A binder for this site on the gammaproteobacterial sulfur relay protein TusB has to cover a largely nonpolar surface of helix and strand while accommodating the acidic residues and backbone polar groups beside it. Mutations in a nanobody were examined against this mixed surface, each made in the best design so far, called the parent. All structures and outcomes came from computational prediction, and none was measured.

Target sequence: MSTLHIVNKPRQAMELCIRAVASGDTVLLIEDAVYELMSSAQRLNVLPGGCSVCVMDMDAKARGVEVSAPFEVIDYNRFVSLCVDDDKILSWF

Starting nanobody: QLQLVESGGGLVQAGGSMRLSCAASRNLDHEVVGWHRQAPGKQRELVAKIGGDLISPADSVKGRFTISRDNTKNTVYLQMNSLKVEDTAVYYCAAFDLRARLSYWGQGTQVTVSS

Structure prediction before any mutation:
Amino acid sequence: MSTLHIVNKPRQAMELCIRAVASGDTVLLIEDAVYELMSSAQRLNVLPGGCSVCVMDMDAKARGVEVSAPFEVIDYNRFVSLCVDDDKILSWF
Amino acid sequence: QLQLVESGGGLVQAGGSMRLSCAASRNLDHEVVGWHRQAPGKQRELVAKIGGDLISPADSVKGRFTISRDNTKNTVYLQMNSLKVEDTAVYYCAAFDLRARLSYWGQGTQVTVSS
């Protein structure tokens, strides 16, 4: 069982999400949550091994946030793919 | 807002087939739609999802159940073949609106598979 966690705000929403993430889950950063990648993505360091972090390309570009490994930049089609492939979708805002 | 209404459930003998329908109150162009089920005393589980042209059936039903949709009728179907007693459950249609990032659920339809 895998969950897609969609986070659209940094700090509090991200903290709540982190408490719920399990190995094999995917975290997708959208809108202002892409700012979590700044300062070496420190808050994301506590995520369990075996989970993936994805970043919506349009939101990162609009905010001037550079995305580097190990984070995957995705487009809308890949977003649809994640929503279909994961068992559950949870939104954190 | 999006309303979902399930239909097509009922009683069927093991080995039989049944098709469930999920009628939406508007088009589903921007939604990922799934069928879920909940057997008595168990947690609700995903059965299959469809989004755009992508289909993802759960392992427990792969090869037996097929999810499809008819965009002209705003309807998503679950074709269930080779039914087993353990497929007995309430089946729910759910949609995740990709733009609003909200989920909508139907009321459920009972499927009972007798041996």

Numbering is sequential along each chain and follows no antibody scheme. At the start, binder Val32, Lys49, Leu54 and Ser56 gathered around target Val84. In CDR3, Phe96 and Leu98 met target Cys83 and nearby nonpolar residues, while Arg101 reached target Ile30 and Glu31.

## Candidate 1: S103E

The CDR3 mutation S103E raised predicted affinity and was carried forward. Neither serine nor glutamate made a persistent target contact, but binder Leu98 gained one with target Val80. The benefit may therefore have been indirect, arising from how the loop sat.

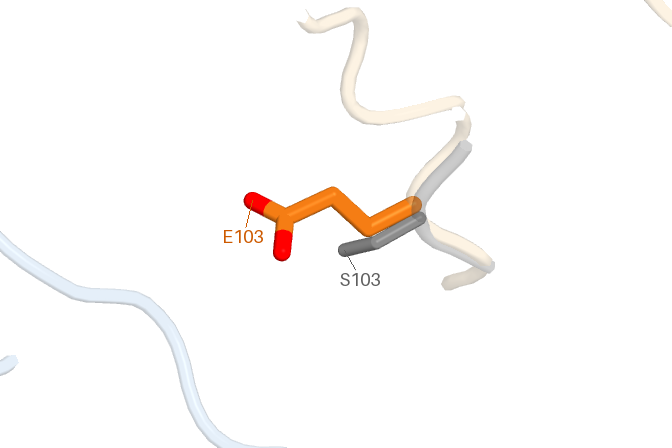
S103E, with the old side chain in gray and the new in orange; target residues, blue in other close-ups, are too distant to appear. In every panel, a dashed line is a polar contact in that particular model; a bond that most other predictions lack is treated as absent in the text.

## Candidate 2: I50L

With I50L in CDR2, computed binding went down, and the parent was retained. Both isomers only grazed target Val84, but the parent's hydrogen bond between binder His30 and target Tyr76 disappeared. Moving the side-chain branch may have subtly rearranged the neighboring loops.

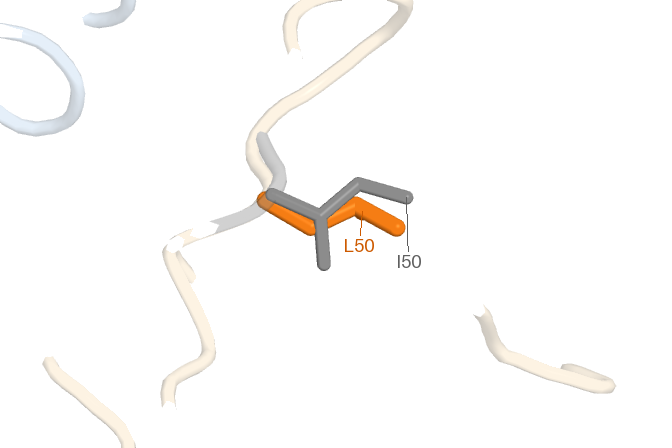
I50L, with no target residue near enough to be drawn.

## Candidate 3: H30R

H30R in CDR1 was predicted to bind more weakly and was set aside. Histidine had formed a hydrogen bond with target Tyr76, whereas arginine bonded to that residue through its own backbone. The compact imidazole probably suited this polar contact better than a long, flexible side chain.

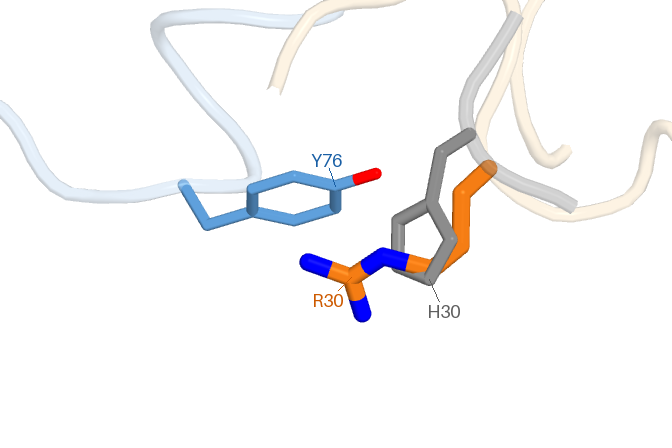
H30R beside target Tyr76.

## Candidate 4: V32M

The CDR1 mutation V32M underperformed by a wide margin in silico, so valine stayed. It had rested against target Cys83 and Val84, while the methionine variant could not be placed reliably on the target. A longer side chain may not fit so close to the helix.

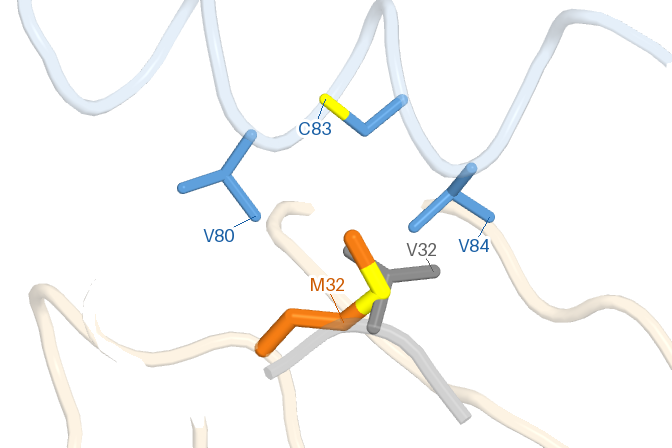
V32M with target Val80, Cys83 and Val84.

## Candidate 5: K49V

For K49V in CDR2, predicted affinity was far lower, and the mutation was dropped. Lysine had donated hydrogen bonds to the backbone of target Cys83 and Asp86 and lain against Val84. The variant gave no dependable binding arrangement, plausibly because valine has neither the reach nor the amino group to engage carbonyls at the end of a helix.

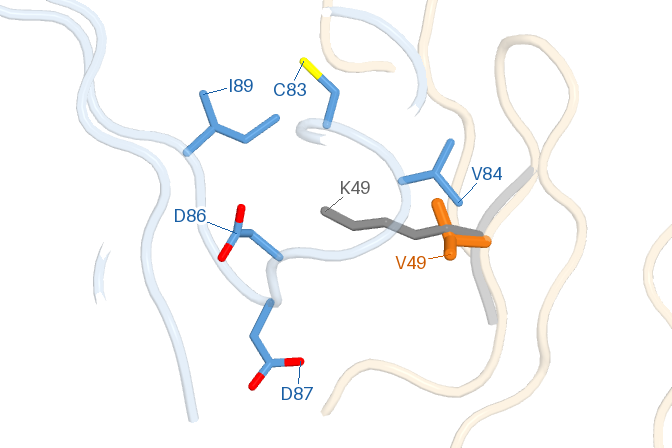
K49V laid onto the parent's pose, with target Cys83, Val84, Asp86, Asp87 and Ile89.

## Candidate 6: F96W

F96W in CDR3 was predicted to bind much worse and was not kept. Phenylalanine had bridged target Ile6, Cys83 and Ile89, a nonpolar patch spanning strands and helix. With tryptophan, the binder's position was uncertain, suggesting that the larger indole did not fit this patch.

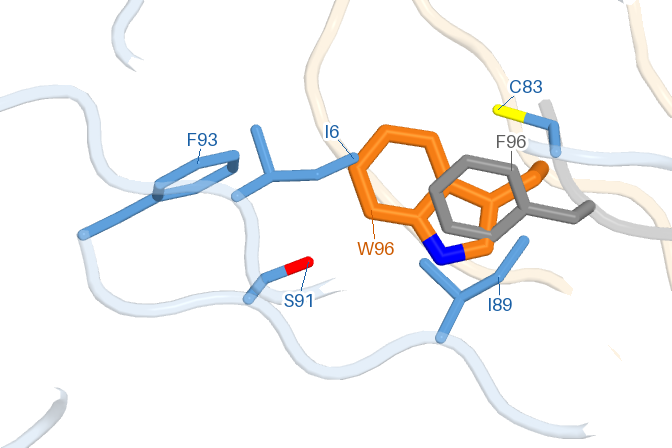
F96W among target Ile6, Cys83, Ile89, Ser91 and Phe93.

## Candidate 7: V32Y

After V32Y in CDR1, computed binding fell sharply, leaving the parent in place. Valine's contacts with target Cys83 and Val84 gave way to a complex too uncertain to interpret. As with methionine, crowding against the helix was a plausible cause.

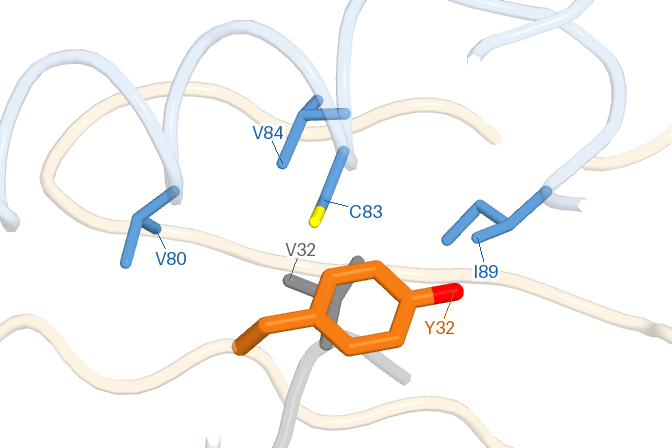
V32Y near target Val80, Cys83, Val84 and Ile89.

## Candidate 8: A100T

A100T in CDR3 was predicted to bind much more tightly, and this candidate became the parent. Neither alanine nor threonine touched the target consistently, but neighboring binder Arg101 gained contacts with target Ile6 and Asn8. The branched threonine may have favored a loop shape that brought its neighbor closer, although the contacts alone hardly explained so large a gain.

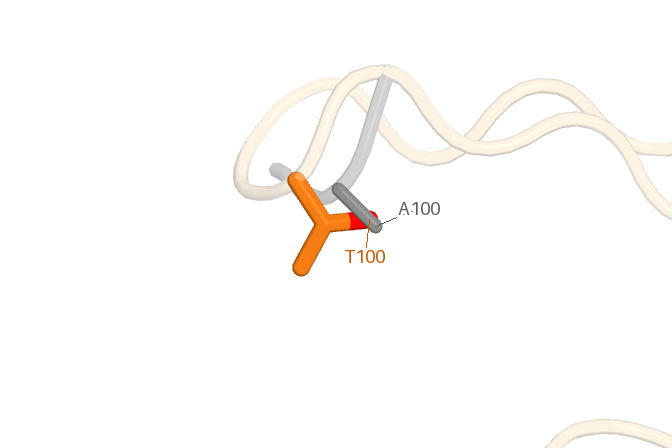
A100T, with no target residue within drawing range.

## Candidate 9: V32F

V32F in CDR1 gave far lower predicted affinity and was discarded. No trustworthy arrangement replaced the fit of valine against target Cys83 and Val84. Since phenylalanine lacks the hydroxyl of tyrosine, size or shape was a likelier problem than polarity across the three substitutions.

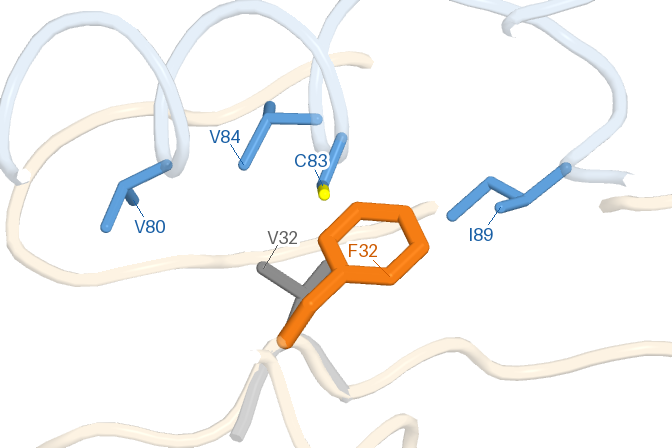
V32F superimposed on the parent's pose, with target Val80, Cys83, Val84 and Ile89.

## Candidate 10: G51R

With G51R in CDR2, the nanobody was predicted to bind much more weakly, so glycine remained. Glycine had only brushed target Val80 and Val84. Arginine settled against Val84, and binder framework residue Leu46 picked up target Asp87.

However, binder His30 lost its hydrogen bond to target Tyr76, and binder Leu54 and Phe96 parted from target Ser81 and Ile6, respectively. A charged group beside this nonpolar helix face may have shifted the binder as a whole.

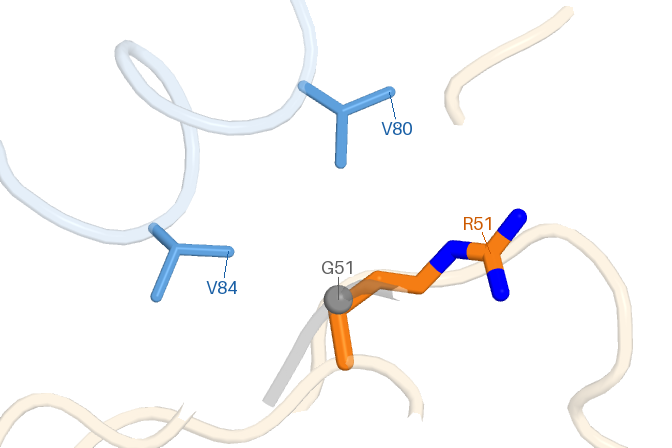
G51R next to target Val80 and Val84.

## Candidate 11: R101W

R101W in CDR3 sent computed binding steeply down and was not adopted. Arginine had contacted target Ile6, Asn8 and Ile30 and formed a salt bridge with Glu31. Tryptophan kept the isoleucines and exchanged the polar partners for target Phe79 and Phe93.

Meanwhile, binder Phe96 lost target Cys83, and binder Leu98 lost target Val80. The rigid indole seemed to gain its own contacts by displacing the rest of the loop.

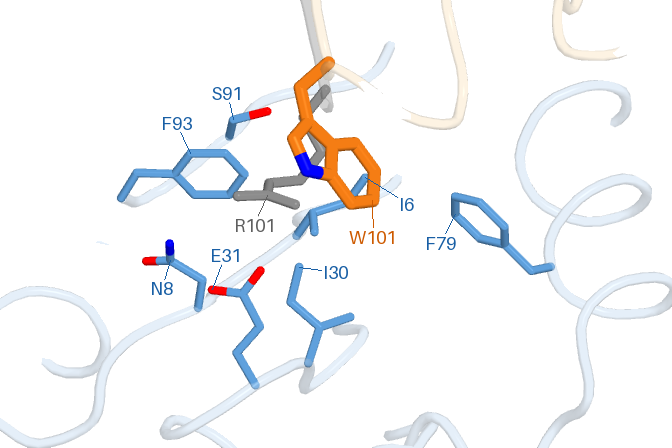
R101W with target Ile6, Asn8, Ile30, Glu31, Phe79, Ser91 and Phe93.

## Candidate 12: R101L

R101L, at the same CDR3 position, outperformed the parent in silico and was carried forward. Leucine retained the contacts with target Ile6 and Ile30 while giving up Asn8 and the Glu31 salt bridge. An exposed ion pair often contributes little because water solvates both charges well, and a moderately sized aliphatic side chain probably matched the isoleucines without disturbing the loop.

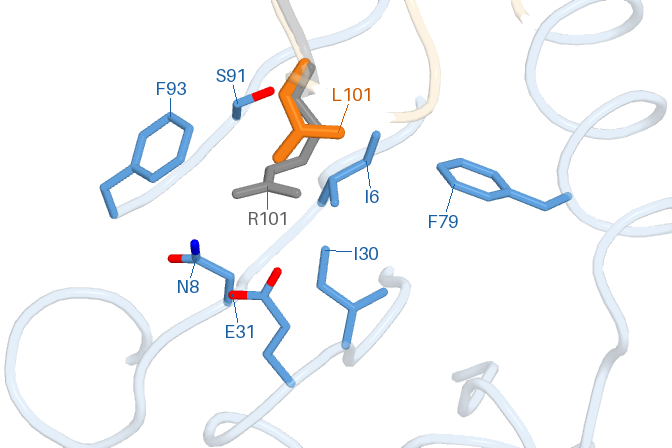
R101L amid target Ile6, Asn8, Ile30, Glu31, Phe79, Ser91 and Phe93.

## Candidate 13: P57Y

P57Y in CDR2 left predicted affinity essentially unchanged, and the parent was kept. Neither proline nor tyrosine engaged the target in a lasting way. Adjacent binder Ser56 gained a hydrogen bond to the backbone of target Val84, with no evident net benefit.

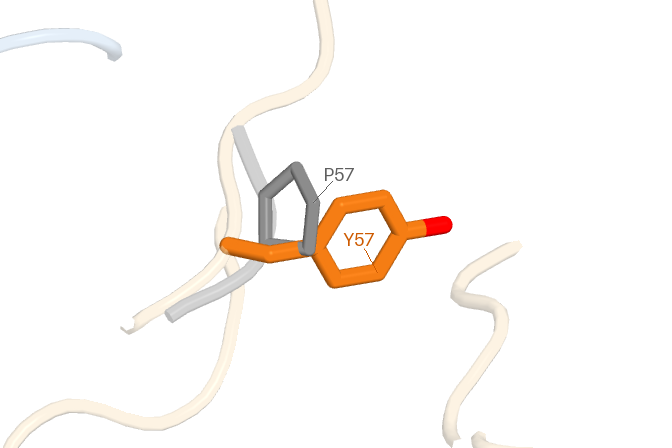
P57Y, with no target residue close enough to show.

## Candidate 14: F96M

The CDR3 mutation F96M was predicted to bind far worse and was rejected. Methionine held on to target Ile89 but lost the contacts that phenylalanine had made with Ile6 and Cys83. Taken with the tryptophan result, this suggested that the patch needed the size and flat shape of a phenyl ring as well as its hydrophobicity.

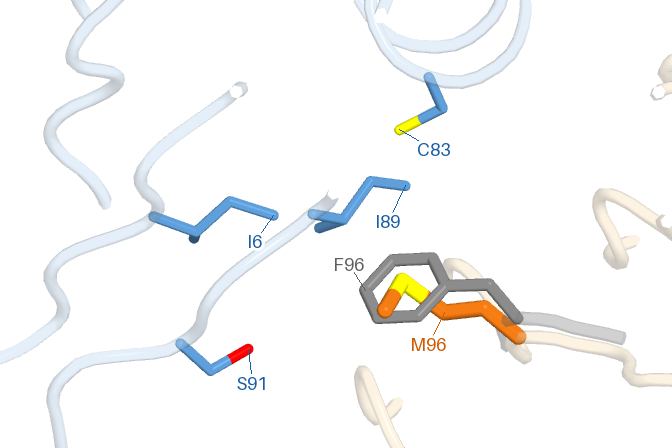
F96M facing target Ile6, Cys83, Ile89 and Ser91.

## Candidate 15: G51F

With G51F in CDR2, computed binding stayed about level, so the parent stood. Glycine's glancing approach to target Val80 and Val84 became a firmer contact between the ring and Val80. The backbone of binder Leu101 also gained a hydrogen bond to target Ser91, and binder Leu102 met target Phe93.

In exchange, binder His30 and Leu98 lost target Tyr76, and binder Leu54 lost target Ser81. These changes apparently cancelled out, implying that bulk alone did not account for the arginine result here.

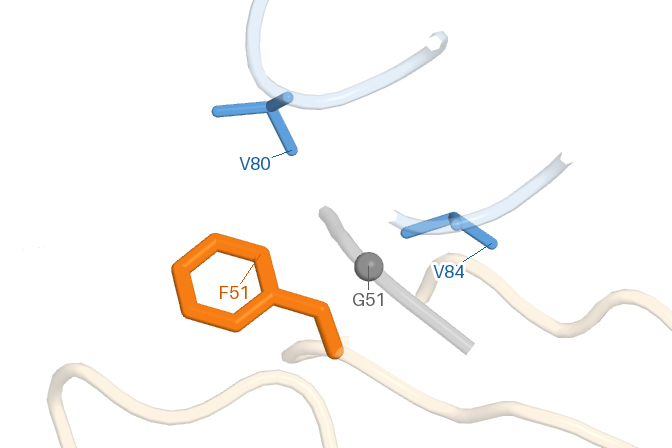
G51F alongside target Val80 and Val84.

## Candidate 16: L101T

L101T in CDR3 lowered predicted affinity, and leucine was retained. Threonine formed a hydrogen bond through its backbone to target Ser91, but the contacts with Ile6 and Ile30 vanished. It was probably too short and polar to cover that surface.

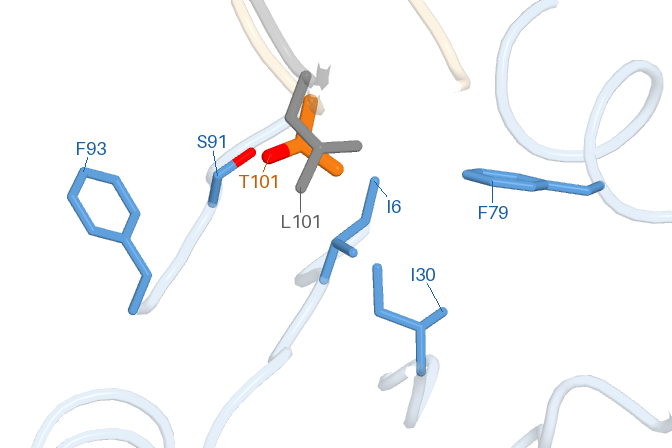
L101T with target Ile6, Ile30, Phe79, Ser91 and Phe93.

## Final design and site preferences

The best design was candidate 12, which combined S103E, A100T and R101L. It was predicted to bind far more tightly than the starting nanobody, and its interface was modelled with confidence.

Final nanobody: QLQLVESGGGLVQAGGSMRLSCAASRNLDHEVVGWHRQAPGKQRELVAKIGGDLISPADSVKGRFTISRDNTKNTVYLQMNSLKVEDTAVYYCAAFDLRTLLEYWGQGTQVTVSS

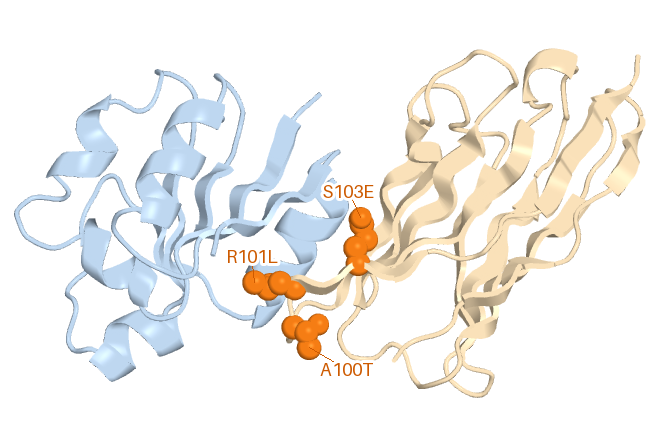
The final complex, with the target in pale blue, the binder in pale orange and the side chains changed by S103E, A100T and R101L as orange spheres.

The predictions favored closely fitted nonpolar side chains, supported by well-placed hydrogen bonds. Along the target helix, this meant a small valine at binder position 32 against Cys83 and Val84, lysine at 49 to reach the backbone of Cys83 and Asp86, and histidine at 30 for Tyr76. Binder Leu54, Ser56 and Leu98 also covered this helix, although they were never varied.

Toward the target strands, the preferred residues were phenylalanine at binder position 96, spanning Ile6, Cys83 and Ile89, and a medium-sized aliphatic side chain at 101, covering Ile6 and Ile30. Binder Thr100 and Glu103 were favored without steady target contacts, perhaps because they shaped CDR3.

The predictions argued against enlarging binder Val32, removing the long donor at 49, exchanging Ile50 for leucine, placing arginine at 51, or replacing Phe96 with something larger or more flexible. At 101, they disfavored both bulky tryptophan and short, polar threonine, whose new contacts came at the expense of existing nonpolar ones.